Mutating a nanobody against a Bacteroidota glycosyltransferase 2-like protein

The target is a glycosyltransferase 2-like domain-containing protein from Bacteroidota.

Target sequence: MNKPTVSNITTSLIISTYNRSDALELCVKSVLRQSFLPDEIIIADDGSKEDTRKLIHQLAVSSVVPIIHVWHEDLGFRLASIRNRAIAKASKEYIIQIDGDIVLHKDFVKDHIRFAQKGSFVTGSRVLIKEALTKKC

Starting nanobody, numbered sequentially along the chain: QVQLQESGGGLVQAGGSLRLSCAASGTTFIIVYTGWYRQAPGKERELVAGISLLGPTRYADSVKSRFTISRDNAKNTVYLQMNSLKPEDTAVYYCAAIGIYDDGYDYWGQGTQVTVSS

Structure prediction before any mutation:
Amino acid sequence: MNKPTVSNITTSLIISTYNRSDALELCVKSVLRQSFLPDEIIIADDGSKEDTRKLIHQLAVSSVVPIIHVWHEDLGFRLASIRNRAIAKASKEYIIQIDGDIVLHKDFVKDHIRFAQKGSFVTGSRVLIKEALTKKC
Amino acid sequence: QVQLQESGGGLVQAGGSLRLSCAASGTTFIIVYTGWYRQAPGKERELVAGISLLGPTRYADSVKSRFTISRDNAKNTVYLQMNSLKPEDTAVYYCAAIGIYDDGYDYWGQGTQVTVSS
């Protein structure tokens, strides 16, 4: 297997959540321990209460990558709407979406970027890949 | 609402040093992440260094060990110390600030030119 050349692809990691701050904390911490960090983390929050906002703030103030909280009022289950807002906020070349109730293995982001490079190529285009290869909490 | 003012750019010989400053002013908006970005002619803007409110930092591989990002919370200012400058560091340098409760707003400075002569 060739040595990966992943250092030039910029990545947005979108995490969906609703009122599961315990799971979200574990998920975000597993992202922050990745062998290849995403360039930004965007929390697509389908109307969680204040304890989730406080948690996201606590994580953001010590995070080595920016964490952005995209939230809308809780008007029922509107996950597709908040995901679309998070995608619109995403500013990087490669978009990964995951649920906020999973814990990622150490090489998750690295493996996604290596796969994207083998399967297509490249920089300058946004690539949207939904999560398929993760561990659950 | 938030205004970012970069300073400290200029012309310097290769091997020299510059210190960039990004001073934030405006409302009581709390900036939780600040990044320095650069854009050379004909290239896309790239992250150089970032710092969070509590101090953790991140660097592009091309500047690691040569550049240091730091912050002074009392002055609401973020610094980029650039040592061992190379001609390929020539670019317009921008600071950008991100608030975590941001409903779509990133704030950017106007940019400061750094030119490294060989």

All structures and binding effects here are computed rather than measured.

Variant 1. Asp106→Pro, in the binder's CDR3, removes a salt bridge with target Lys89. Predicted binding is about the same, so the starting design stays. Proline rests against target Ile68 and binder Tyr105 meets Lys89, but binder Ile100 loses its backbone hydrogen bond with target His69. The gains and losses may simply cancel.

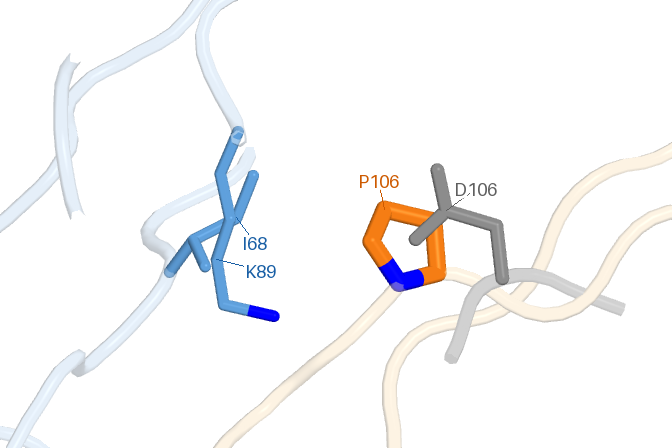
Asp106→Pro, with the old side chain in gray, the new one in orange, and target Ile68 and Lys89 in blue. In every panel, a dashed line is a polar contact in that particular model; the text follows the consensus of the predictions, so the two can differ.

Variant 2. Pro56→Arg changes a CDR2 residue that lies against target Ser62. This is predicted to impair binding severely and is dropped. No reliable bound arrangement emerges, so it is only an inference that the long, charged side chain cannot be accommodated here.

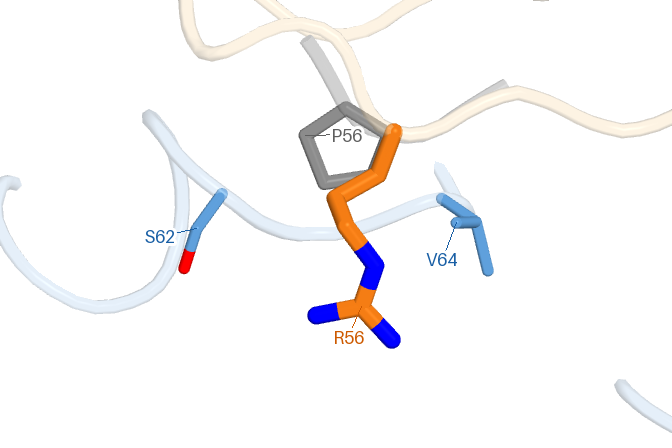
Pro56→Arg beside target Ser62 and Val64.

Variant 3. Pro56→Ala replaces the same proline, next to target Ser62, with a methyl side chain. The modelled interface improves, making this the best design so far. Alanine contacts target Val64, although binder Ile100 loses its contact with target Ala60 and its backbone bond to His69. A small nonpolar group probably suits Val64, and removing the proline ring may let CDR2 settle differently.

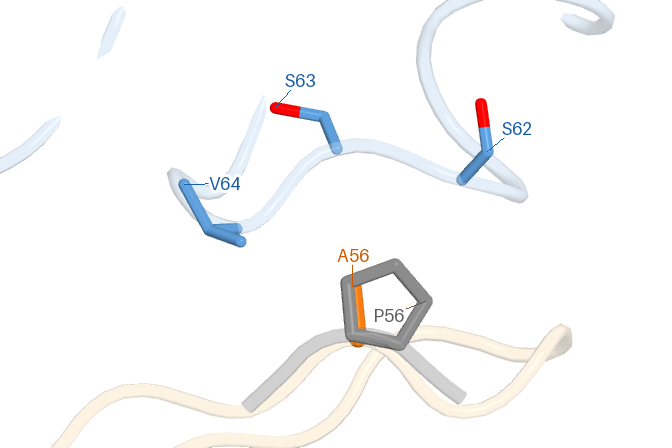
Pro56→Ala with target Ser62, Ser63 and Val64.

Variant 4. Asp103→Ser removes a CDR3 charge that currently pairs with target Arg85. It is expected neither to help nor to hurt, and is not kept. Serine only brushes target His69 and Val70, while binder Arg58 gains contact with target Val64 and binder Tyr101 leaves target Arg53. The salt bridge seems to be worth little, as is common for charge pairs that compete with water.

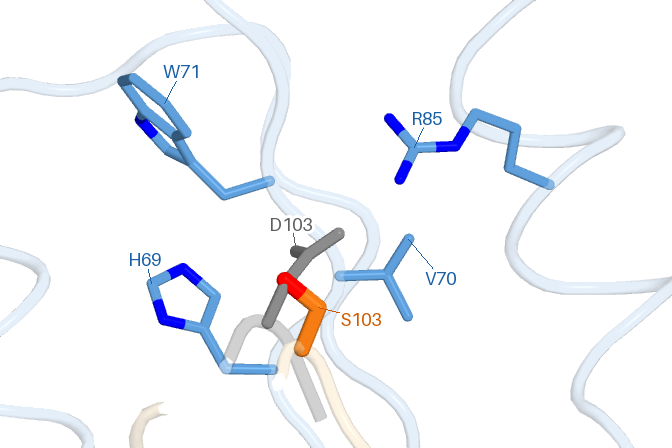
Asp103→Ser with target His69, Val70, Trp71 and Arg85.

Variant 5. Arg58→Asp reverses the charge of a CDR2 residue that forms a salt bridge with target Asp39 and a hydrogen bond to the backbone of target Pro38. The mutation is predicted to destabilize the complex greatly, so arginine stays. The nanobody can no longer be placed with confidence. Aspartate can replace neither interaction, and repulsion from Asp39 may add to the cost.

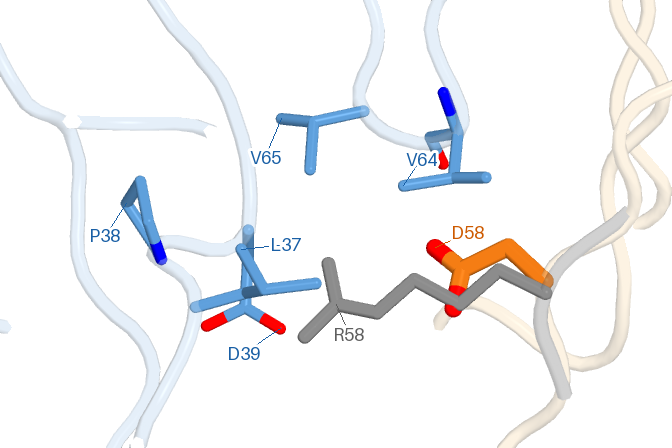
Arg58→Asp laid onto the earlier design's pose, near target Leu37, Pro38 and Asp39.

Variant 6. Val32→Leu enlarges a CDR1 side chain that nestles against target Ala60 and Val61. The change is computed to be strongly unfavorable and is discarded. Leucine touches target His57 and Ala60 but no longer Val61, and binder Tyr101 loses target Arg53. The extra length probably disturbs a close fit against the helix.

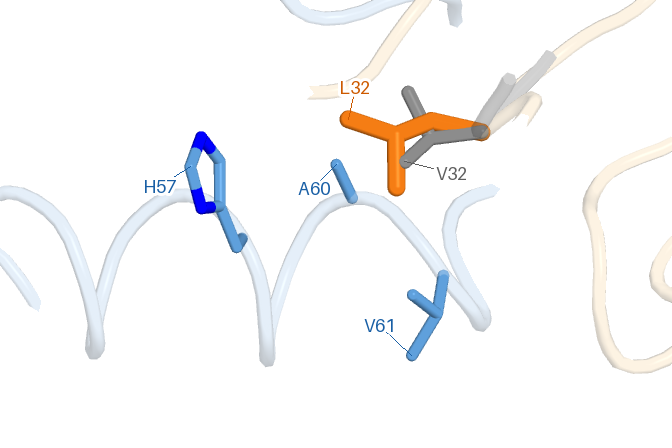
Val32→Leu next to target His57, Ala60 and Val61.

Variant 7. Tyr101→Gly deletes a CDR3 ring that lies against target Arg53 and His57. This is expected to hurt, and tyrosine is retained. Glycine just grazes target His69, binder Gly104 loses its backbone hydrogen bond to target Lys89, and binder Asp106 ends up near the like-charged target Glu40. Lost packing and a looser loop could both contribute.

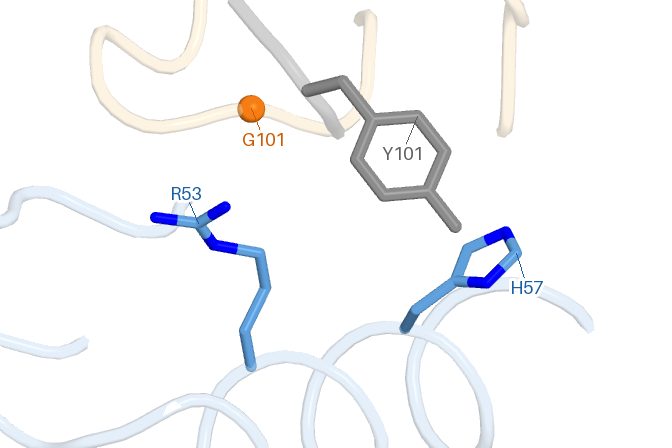
Tyr101→Gly with target Arg53 and His57.

Variant 8. Val32→Thr swaps a methyl for a hydroxyl at the CDR1 contact with target Ala60 and Val61. It is predicted to improve binding and joins Ala56 in the best design so far. Threonine touches the same residues, so the contacts do not explain the gain. Unlike leucine, it keeps valine's size and branching, which probably preserves the fit.

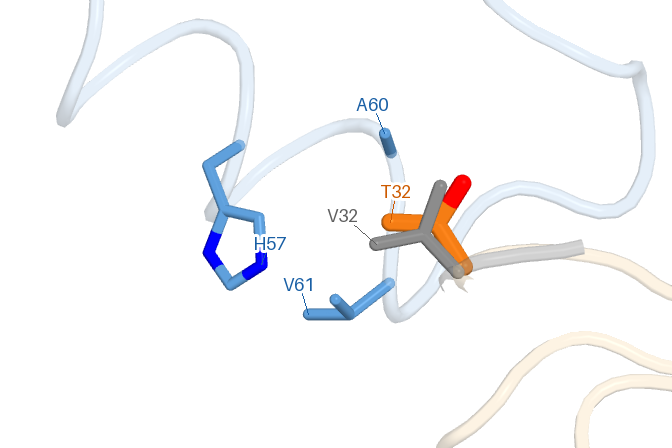
Val32→Thr next to target His57, Ala60 and Val61.

Variant 9. Ser52→Lys alters a CDR2 residue that hydrogen-bonds to the backbone of target Val61 and touches target Ser62. The modelled interface deteriorates sharply, and serine stays. There is no dependable pose to inspect, but lysine is probably too long for a spot where a short hydroxyl reaches the target's main chain.

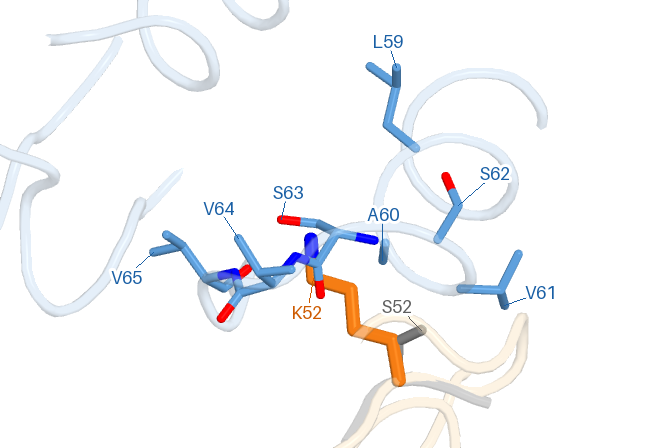
Ser52→Lys laid onto the earlier design's pose, along target Leu59 through Val65.

Variant 10. Arg58→Tyr puts an aromatic ring in CDR2, where arginine now only skims target Leu37, Pro38, Asp39, Val64 and Val65. The swap is expected to hurt a great deal and is rejected. No convincing binding mode is found. Arginine's light contacts seem to understate its role, perhaps because its charge attracts Asp39 even without a close salt bridge.

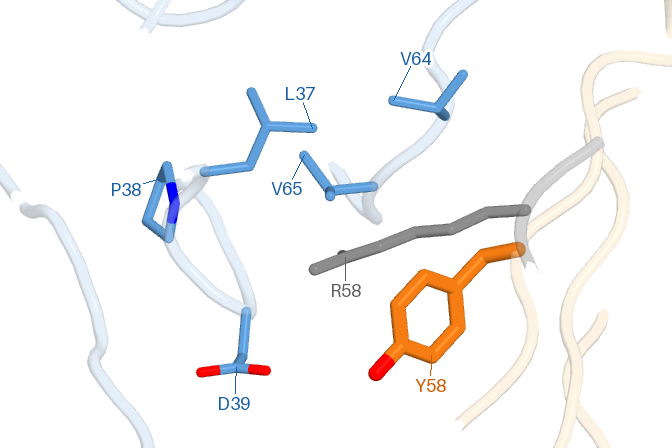
Arg58→Tyr with target Leu37, Pro38, Asp39, Val64 and Val65.

Variant 11. Tyr33→Val shrinks a CDR1 residue that covers target Val65 and Pro66. It is predicted to destabilize the complex markedly, so tyrosine remains. Valine reaches only Pro66, and binder Ser52 loses its hydrogen bond to target Val61. Binder Ile100 regains its earlier contacts with target Ala60 and the His69 backbone, but these apparently cannot make up for the broad ring.

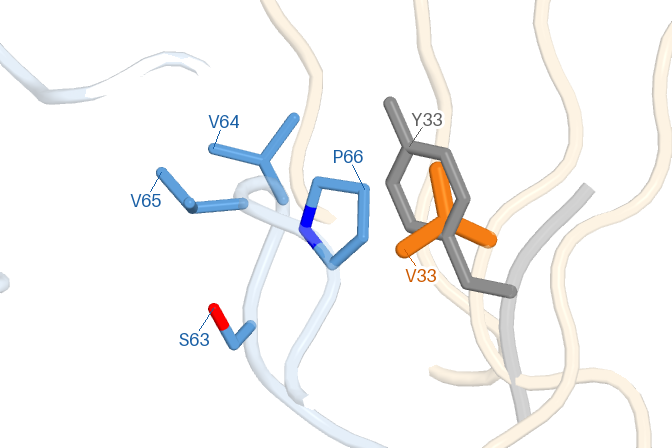
Tyr33→Val beside target Ser63, Val64, Val65 and Pro66.

Variant 12. Arg58→Met places a long, neutral side chain where arginine lightly touches the target loops around Asp39 and Val64. This is computed to be highly unfavorable and is not carried forward. The binding pose becomes uncertain, which suggests that length and flexibility cannot stand in for arginine's charged, hydrogen-bonding tip.

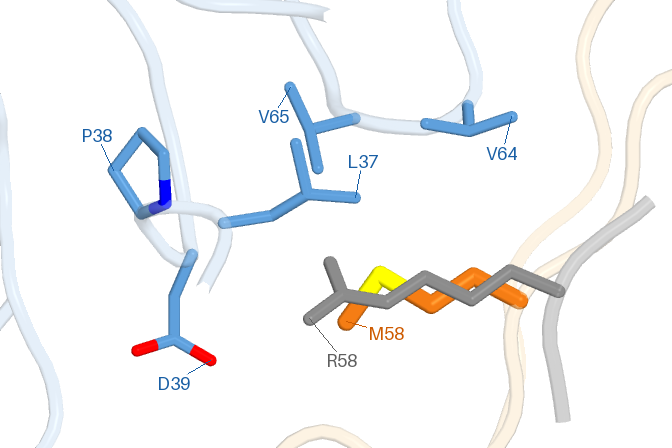
Arg58→Met near target Pro38, Asp39, Val64 and Val65.

Variant 13. Arg58→Gly removes the side chain that skims those same target loops. The mutation is predicted to impair binding heavily, and arginine is kept. Glycine makes no lasting contact with the target. Side-chain crowding cannot explain this result, so the likeliest common cause across aspartate, tyrosine, methionine and glycine is the loss of the guanidinium group.

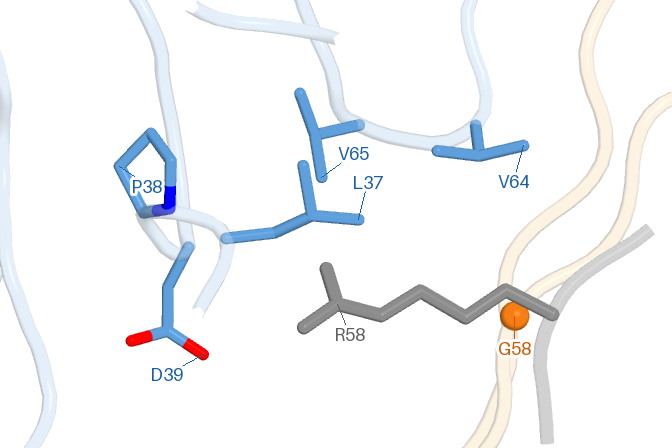
Arg58→Gly near target Pro38, Asp39, Val64 and Val65.

Variant 14. Asp106→Arg reverses a CDR3 charge that now makes only glancing contact with target Ile68 and Lys89. It is predicted to stabilize the complex and enters the best design so far. Arginine has no consistent partner in this model, and binder Gly104 loses its hydrogen bond to Lys89, so direct contacts do not account for the gain. Attraction to target Glu40 is plausible, and is something the neutral proline tried earlier could not offer.

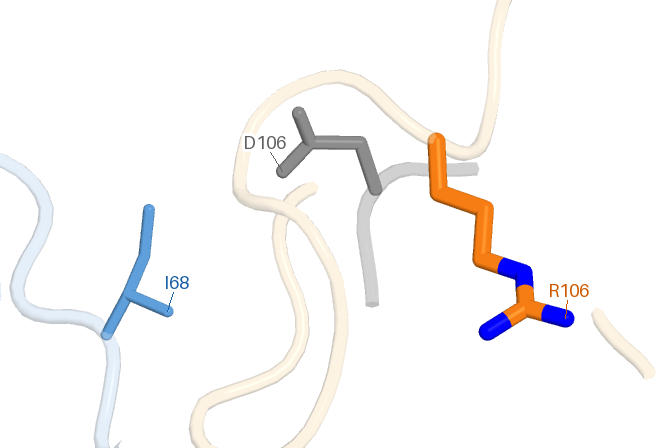
Asp106→Arg with target Ile68.

Variant 15. Asp103→Asn turns an acid into an amide at a CDR3 position now in faint contact with target Ile68 and Lys89. This is expected to help, and the variant becomes the best design so far. Asparagine lies against target Trp71 and hydrogen-bonds to its backbone, while binder Ala56 and Arg58 pick up contacts with target Val64 and Val65, respectively. The amide may work because it offers a hydrogen-bond donor that aspartate lacks, with more reach than serine.

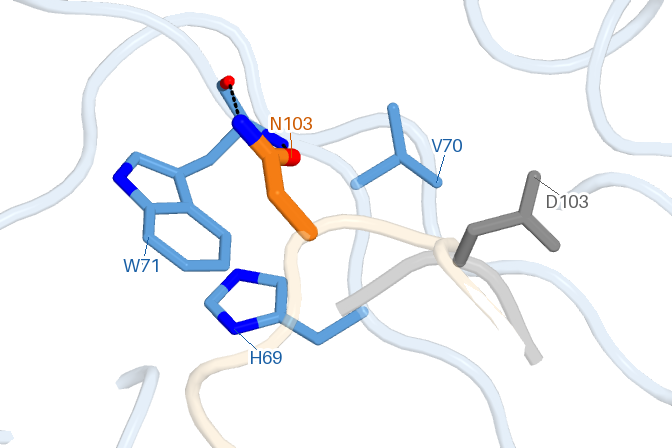
Asp103→Asn with the old binder laid onto the new pose, beside target His69, Val70 and Trp71.

Variant 16. Leu53→Tyr brings an aromatic ring to a CDR2 position that leans on target Val61. The modelled interface is about as good as before, so leucine stays. Tyrosine also leans on Val61, and their backbones share a hydrogen bond. The ring finds no new partner, which may be why its extra bulk adds nothing.

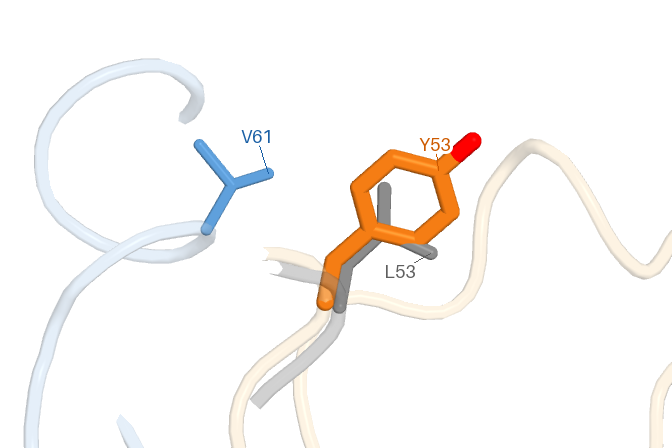
Leu53→Tyr against target Val61.

The best design overall is variant 15, which carries Val32→Thr + Pro56→Ala + Asp103→Asn + Asp106→Arg. It is predicted to bind far better than the starting nanobody, and its interface is modelled with confidence.

Final sequence: QVQLQESGGGLVQAGGSLRLSCAASGTTFIITYTGWYRQAPGKERELVAGISLLGATRYADSVKSRFTISRDNAKNTVYLQMNSLKPEDTAVYYCAAIGIYDNGYRYWGQGTQVTVSS

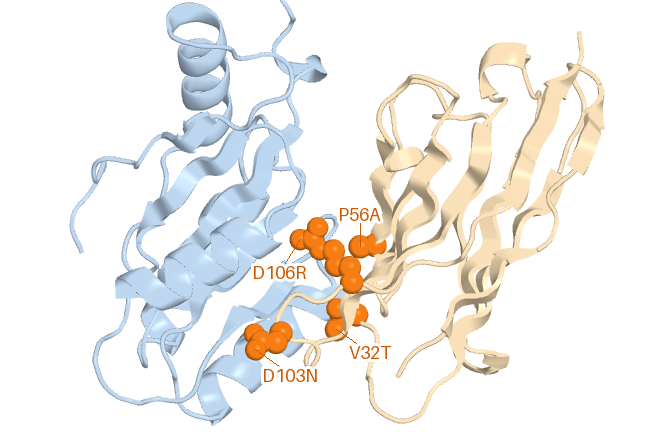
The whole final complex, with the target in pale blue, the binder in pale orange, and side chains that differ from the start as orange spheres.

The predictions favor a binder that fits closely around the target's helix end and adjoining loop, from Ala60 to Pro66. That calls for compact binder side chains: Thr32 against Ala60 and Val61, Ser52 bonding to the Val61 backbone, and Ala56 against Val64. Larger binder residues complete the patch, with the Tyr33 ring over target Val65 and Pro66, and Leu53 and Leu54 on Val61. Position 53 also tolerates tyrosine.

Around this patch, the models favor positive charge facing the target's acids. In the final complex, binder Arg58 pairs with target Asp39 and binder Arg106 with target Glu40, and each also hydrogen-bonds to the target's backbone. In CDR3, the preferred choices are a ring at position 101 against target Arg53 and a neutral amide at 103 reaching target Trp71. Binder Ile98 and Ile100 add nonpolar packing, though neither they nor Leu54 are tested by mutation.

The changes to avoid, by these predictions, are replacing binder Arg58, putting long charged side chains at 52 or 56, lengthening residue 32, and stripping the rings from Tyr33 or Tyr101.